Our target is the nucleoid-associated protein RPA0616 from Rhodopseudomonas palustris.

Target sequence: MADFLGMMKQAAQLQSKMKAMQAELDQIEVEGLSGGGLVKVRMSAKMEVRGISIDPSLIKADEREVLEDLLAAAHGDAHRKAEAAMQEKMQALTGGLGLPPGLGLG

Starting antibody Fv, with heavy (HC) and light (LC) chains each numbered sequentially: VH: EVQLVQSGAEVKKPGSSVKVSCKASGYTSTLIFLHWVRQAPGQGLEWIGEIFLYNSATKYNQKFKDRATLTVDKSTSTAYMELSSLRSEDTAVYYCARFRYKGGSRGFAVWGQGTLVTVSS VL: DIQMTQSPSSVSASVGDRVTITCKASQSVGSNLAWYQQKPGKSPKLLIYKAGNRESGVPSRFSDSGSGTDFTLTISSLQPEDFATYFCQQSWYPPFTFGGGTKVEIK

The predicted pose of the binder on its target:
């Protein structure tokens, strides 16, 4: 019974730290770029797209495939940056909590 | 159709630089990426970087960022890859290639013929 | 960077054999994986893009399977022209990275 309550306390602390971590990740924003900035994708460290910017020069009916290429590239760049930001924050937070790496990741 | 034609083989001494050209023919738009990939003898493929012909925007593999320079001459549709401070391990075939996203594809669909760069004393 | 681990490094097989090559990514790439064939002295040739999509003109004996981190290229009935080295490549985002290659040789 005492070991069970100790485990429940640790679980509650871990859940609280995970919630705080998710809030911090939500406030971290990165920007993926393609075509020298003709397309930009803003993304949170939780992998949520926050915005897309497309240079007007790309808004042409016969350039659809170019736009698709640039969007895919910018999204990939943003995703990689968001993953790096998440991993850095997780390492800092889990190291400060005394938890095993990766425990409590969302 | 689109073709990528590269400059000829080169023999270089350690410490020097090499500049490989890649002429894109059959293109009607400068809104394309050209990529550089190398292959040491008997080895796998290694991505060096990309350049967007329209505005010369570049991305580099971090391994090469301090030594590689990608440029383009839009008037001739020619891309260049320059690698400085050459070492023997830079001996490789250097390819330019076009990455295709069309129809959701993601791959290098068009390759130049390759340029052998040999670095020896 | 996404590391691509390819196996085996070589395989000896007879015409008509089924050949299987595996590729593992160090993190998920979804379906963003491409396969290339390279013959000696030649440039690589795209066989399969975005896992499961065969490039135009590629024989139906070439197929692949997998998603996420584990992928397989299969040649269902090896032909004499299939002697080559095969590479996988994650096509998700730069730096684009390739497997070490698998050399397919005839017995």

Every structure and every verdict on binding here comes from computation, not experiment.

We begin with HC Phe33 to Tyr, in CDR-H1, which is predicted to strengthen binding. The phenylalanine rests against target Leu70. Tyrosine keeps that contact, leans on target Gly35 and hydrogen-bonds to its backbone. Glycine leaves its backbone accessible, which probably suits the added hydroxyl. This mutant becomes the template, the best design so far, on which we build.

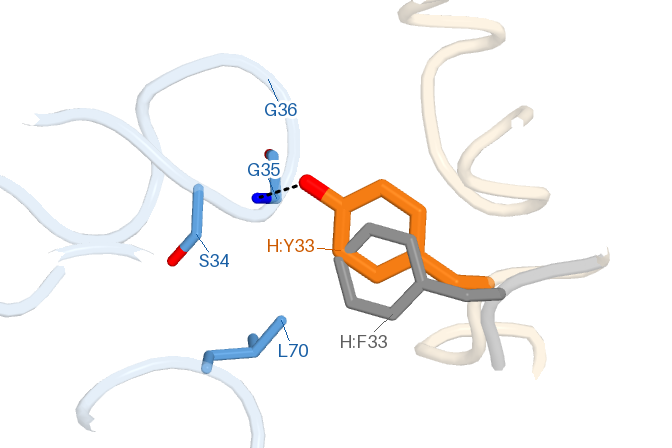
HC Phe33 to Tyr near target Gly35 and Leu70, with the old side chain gray, the new one orange and target residues blue. Dashes in these pictures mark polar contacts in a single prediction; the text goes by what most predictions agree on, which may be fewer bonds.

Pairing HC Ser29 to His with HC Phe99 to Met leaves predicted binding about the same. In CDR-H1, histidine hydrogen-bonds to target Glu63, which serine only grazed, while position 99 in CDR-H3 has no lasting contact either way. HC Tyr101 loses touch with target Ala73, perhaps offsetting the new bond. The template stays.

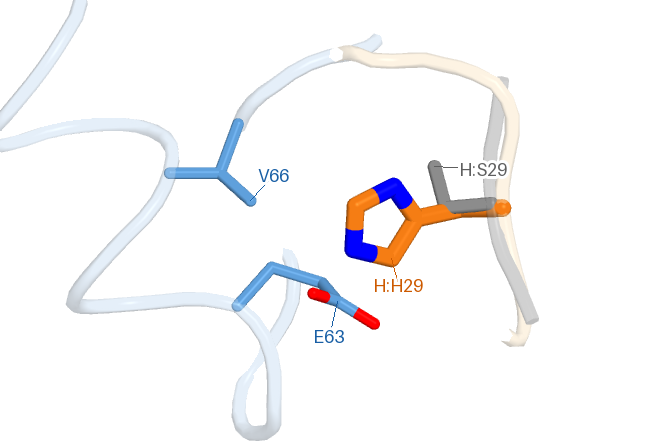
HC Ser29 to His, beside target Glu63 and Val66.

With HC Leu31 to Lys and HC Leu53 to Val, the antibody is more likely to bind, by the model. Like the leucine, the CDR-H1 lysine lies against target Leu58 and Val66, but it also reaches target Leu38 and forms a salt bridge with target Glu63. A hydrocarbon stem with a charged tip seems to fit here, despite target Lys60 nearby. Position 53 in CDR-H2 makes no stable contact, so lysine is the likelier cause, though the pair doesn't prove it. Both mutations enter the template.

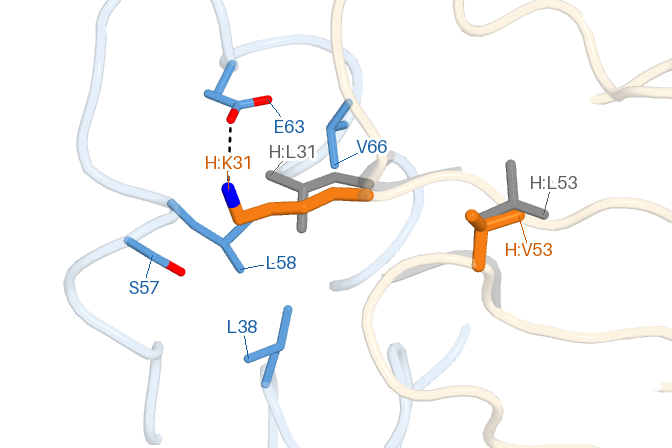
HC Leu31 to Lys and Leu53 to Val, with target Leu38, Leu58, Glu63 and Val66.

Taking HC Lys31 to Leu and HC Tyr33 to Phe is predicted to weaken binding greatly. Much of the nonpolar contact survives, but the salt bridge to target Glu63, the hydrogen bond to target Gly35 and the contact with target Leu38 disappear. HC Val53 is still present, so it evidently cannot sustain the gains alone. We keep the template.

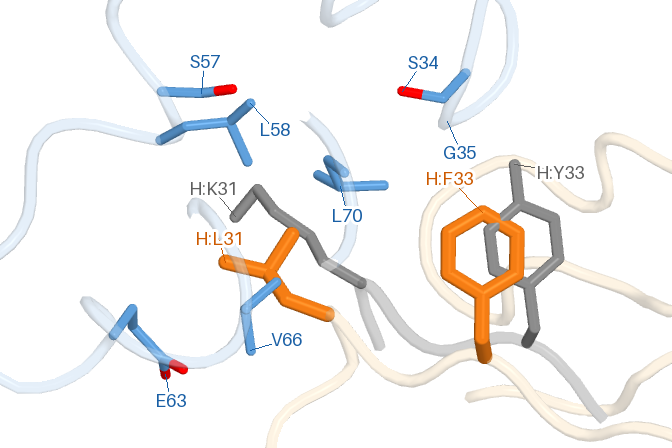
HC Lys31 to Leu and Tyr33 to Phe, with target Gly35, Glu63 and Leu70.

In CDR-H2, the mutant carrying HC Phe52 to His and HC Asn55 to Leu is far less likely to bind, by the model. In the template, the phenylalanine covers target Gly35, Leu38 and Leu70, and the asparagine hydrogen-bonds to that glycine's backbone. The mutant cannot be placed reliably, so we can only suspect the more polar ring, the removed amide, or both. We drop it.

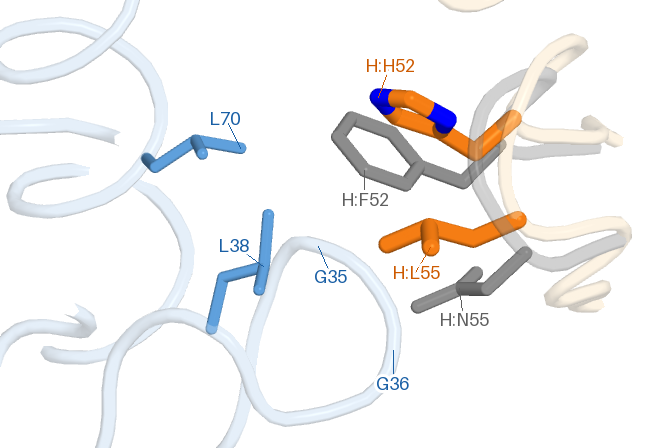
HC Phe52 to His and Asn55 to Leu, overlaid on the template's pose near target Gly35, Leu38 and Leu70.

HC Ala109 to Pro, in CDR-H3, makes little difference to predicted binding. Neither residue holds a contact with the target, and the template keeps alanine.

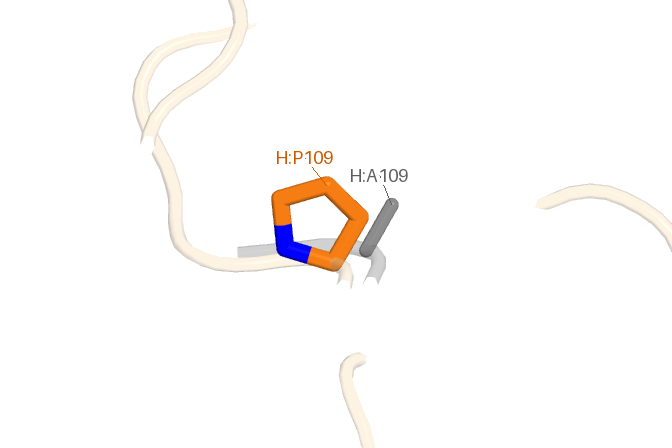
HC Ala109 to Pro, with no target residue near enough to draw.

After HC Arg106 to His, in the same loop, the antibody is about as likely to bind, by the model. Arginine only brushes target Ala73 and histidine finds no regular partner, so there was probably little to lose. Arginine stays.

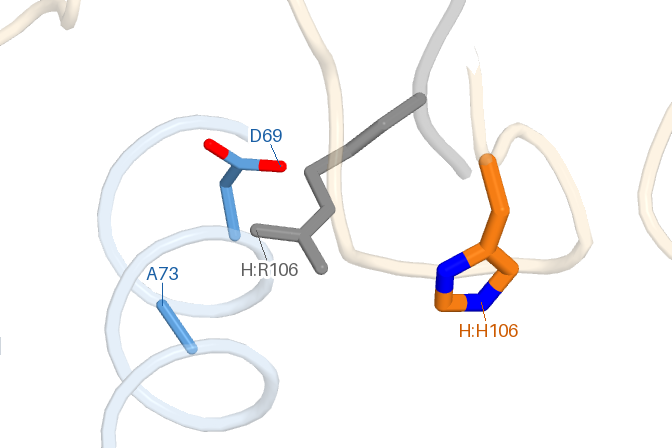
HC Arg106 to His, with target Asp69 and Ala73.

HC Phe52 to Met is predicted to weaken binding. Methionine still meets target Gly35 but gives up target Leu38 and Leu70. Being hydrophobic is apparently not enough: the broad ring seems to span both leucines as a slender, flexible chain does not. We retain phenylalanine.

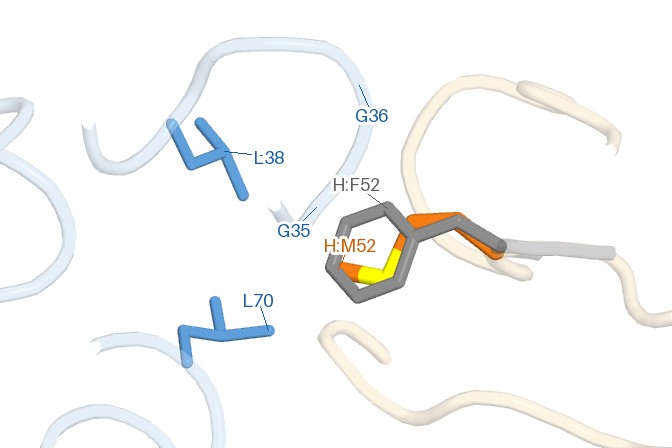
HC Phe52 to Met, facing target Gly35, Leu38 and Leu70.

Predicted binding holds roughly level with HC Tyr101 to Leu, in CDR-H3. Tyrosine sits against target Asp69, whereas leucine just skims it and target Glu65. This suggests the ring contributes little in this template, which we leave as it is.

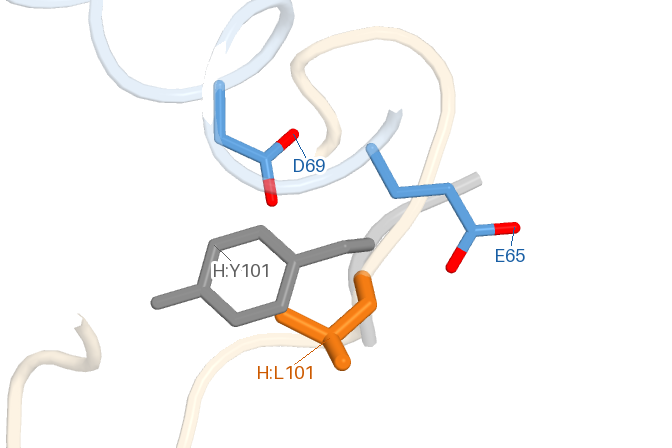
HC Tyr101 to Leu, near target Glu65 and Asp69.

Combine HC Tyr33 to Leu with HC Tyr101 to Phe, and the mutant is less likely to bind, by the model. Leucine contacts target Asp69 and Leu70 but cannot hydrogen-bond to target Gly35, while phenylalanine spreads over target Glu68, Asp69 and Ala72. HC Lys31 leaves target Leu38 and bonds to the backbone of target Ser57, and HC Lys59 bonds to that of target Leu33. Given the earlier results at HC position 33, the missing hydroxyl there plausibly outweighs these gains. Neither mutation is kept.

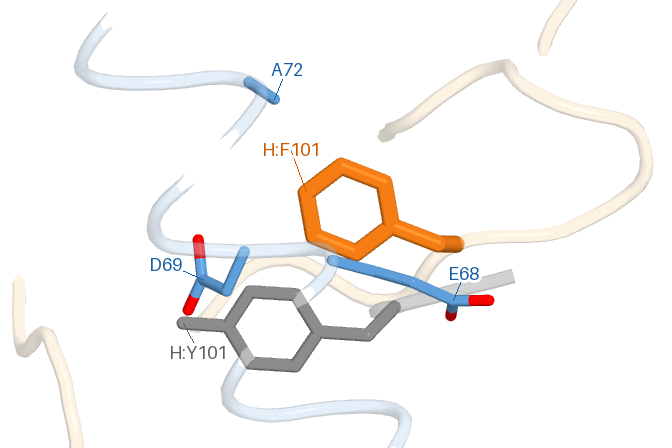
HC Tyr101 to Phe near target Glu68, Asp69 and Ala72, with the template overlaid on the new pose.

HC Ser105 to Ile together with LC Trp92 to Tyr is predicted to leave binding much as it is. The CDR-H3 position has no consistent contact before or after. In CDR-L3, tryptophan lies on target Gly76, while tyrosine instead meets target Arg80 and hydrogen-bonds to target Glu83. It looks like an even trade, and the template stands.

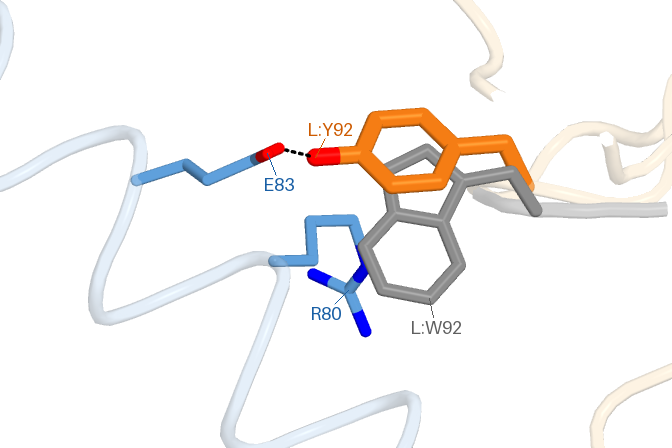
LC Trp92 to Tyr near target Arg80 and Glu83, with the template overlaid on the new pose.

Changing HC Gly103 to His, in CDR-H3, hardly moves predicted binding. Glycine makes a glancing contact with target Glu68, and the added ring finds nothing to settle on. We keep glycine.

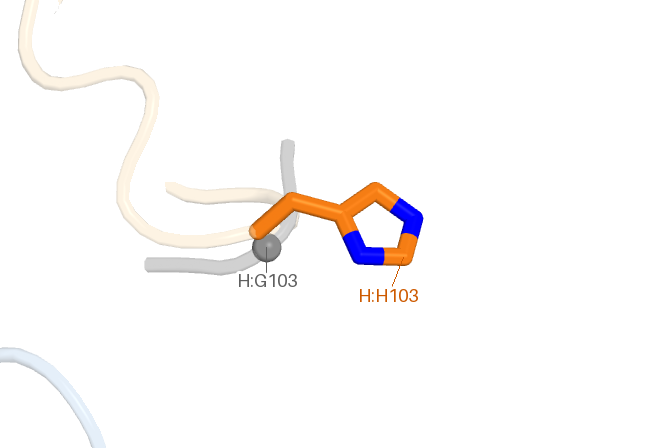
HC Gly103 to His, with the template overlaid on the new pose and no target residue in drawing range.

The mutant with HC Lys102 to Arg is about equally likely to bind, by the model. Lysine scarcely reaches target Glu65. Arginine lies along target Glu65, Glu68 and Asp69, forms salt bridges with the first and last, and hydrogen-bonds to the aspartate through its own backbone. These richer contacts don't explain the flat result, and lysine remains.

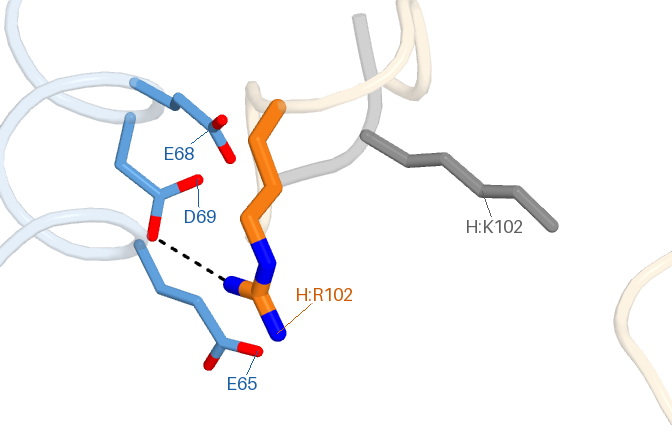
HC Lys102 to Arg near target Glu65, Glu68 and Asp69, with the template overlaid on the new pose.

HC Phe52 to Asp with HC Gly104 to Asn is predicted to weaken binding sharply. No trustworthy pose emerges. The CDR-H3 glycine had no stable contact, so suspicion falls on putting a short, charged group where a ring covered target Leu38 and Leu70, although losing glycine could also strain its loop. We discard the pair.

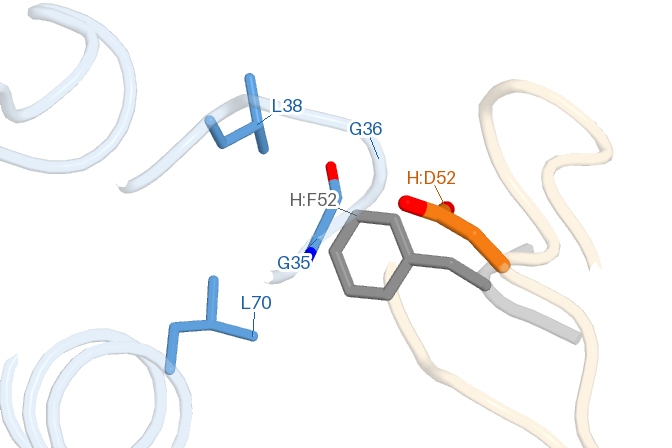
HC Phe52 to Asp, overlaid on the template's pose near target Gly35, Leu38 and Leu70.

For HC Tyr101 to Asn, predicted binding is essentially unchanged. Like leucine, asparagine trades the ring's contact with target Asp69 for a faint touch there and at target Glu65. The position appears to tolerate both polar and nonpolar residues, and the template keeps tyrosine.

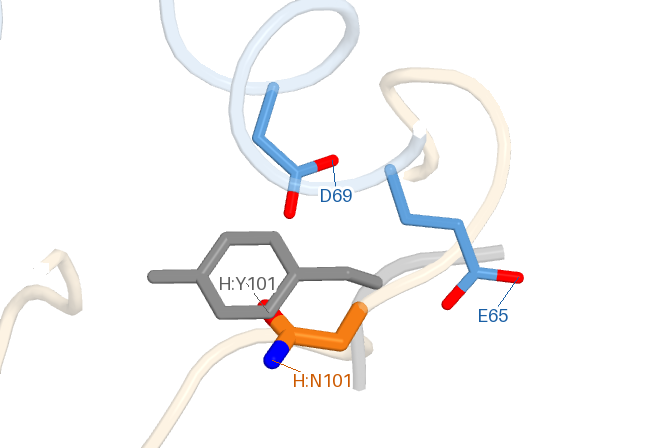
HC Tyr101 to Asn, near target Glu65 and Asp69.

Making HC Ala57 to His alongside HC Gly103 to His leaves the antibody about as likely to bind, by the model. In CDR-H2, histidine settles on target Gly36, which alanine hardly reached, while HC His103 again has no partner. HC Tyr33 slips off target Leu70, possibly cancelling any benefit. The template is unchanged.

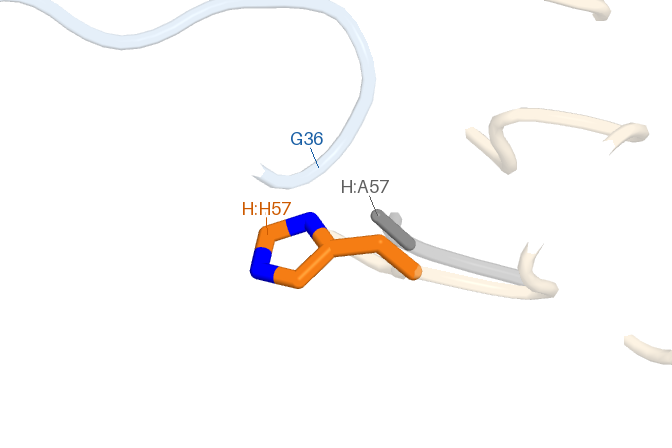
HC Ala57 to His, beside target Gly36.

HC Ala109 to Pro with LC Gly30 to Leu is predicted to strengthen binding. The proline still makes no lasting contact, and the CDR-L1 leucine only grazes target His79, where glycine had no partner. Nearby, however, LC Trp92 gains a backbone hydrogen bond to target Arg80, and LC Tyr93 gains a hydrogen bond to target Glu83. Since proline alone changed little, we infer that leucine, perhaps with its help, seats the light chain better. Both mutations are carried forward.

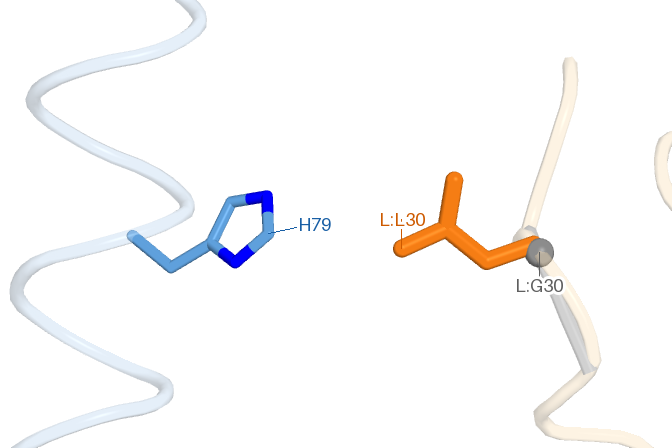
LC Gly30 to Leu near target His79, with the previous template overlaid on the new pose.

That mutant is the best design overall, carrying HC Lys31, Tyr33, Val53 and Pro109, and LC Leu30. By the model it is far more likely to bind than the starting antibody, though confidence in its predicted interface is only moderate.

Final design: VH: EVQLVQSGAEVKKPGSSVKVSCKASGYTSTKIYLHWVRQAPGQGLEWIGEIFVYNSATKYNQKFKDRATLTVDKSTSTAYMELSSLRSEDTAVYYCARFRYKGGSRGFPVWGQGTLVTVSS VL: DIQMTQSPSSVSASVGDRVTITCKASQSVLSNLAWYQQKPGKSPKLLIYKAGNRESGVPSRFSDSGSGTDFTLTISSLQPEDFATYFCQQSWYPPFTFGGGTKVEIK

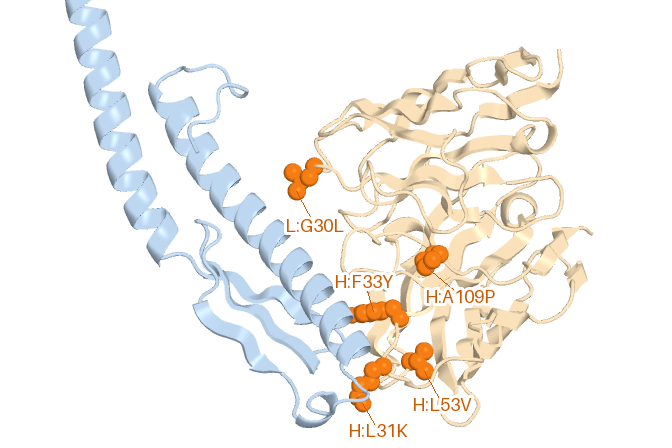
The final complex, with the target pale blue, the binder pale orange and side chains that differ from the start as orange spheres.

So what does this target want? Around target Gly35, Leu38 and Leu70, the predictions favor aromatic cover with hydrogen bonds to the backbone: a nonpolar ring at HC 52 and a tyrosine at HC 33. HC Tyr54 and Asn55 join them, though neither was tested alone. At HC 31 the predictions favor lysine, whose stem meets nonpolar residues while its charge pairs with target Glu63.

CDR-H3 faces target Glu65, Glu68 and Asp69, but seems tolerant, and extra contacts there bring no predicted gain. LC Trp92 and Tyr93 engage the target helix bearing Arg80 and Glu83, apparently helped by leucine at LC 30. Above all, the predictions argue against slender, polar or charged replacements at HC 52, and against giving up the hydroxyl at HC 33 and the positive charge at HC 31.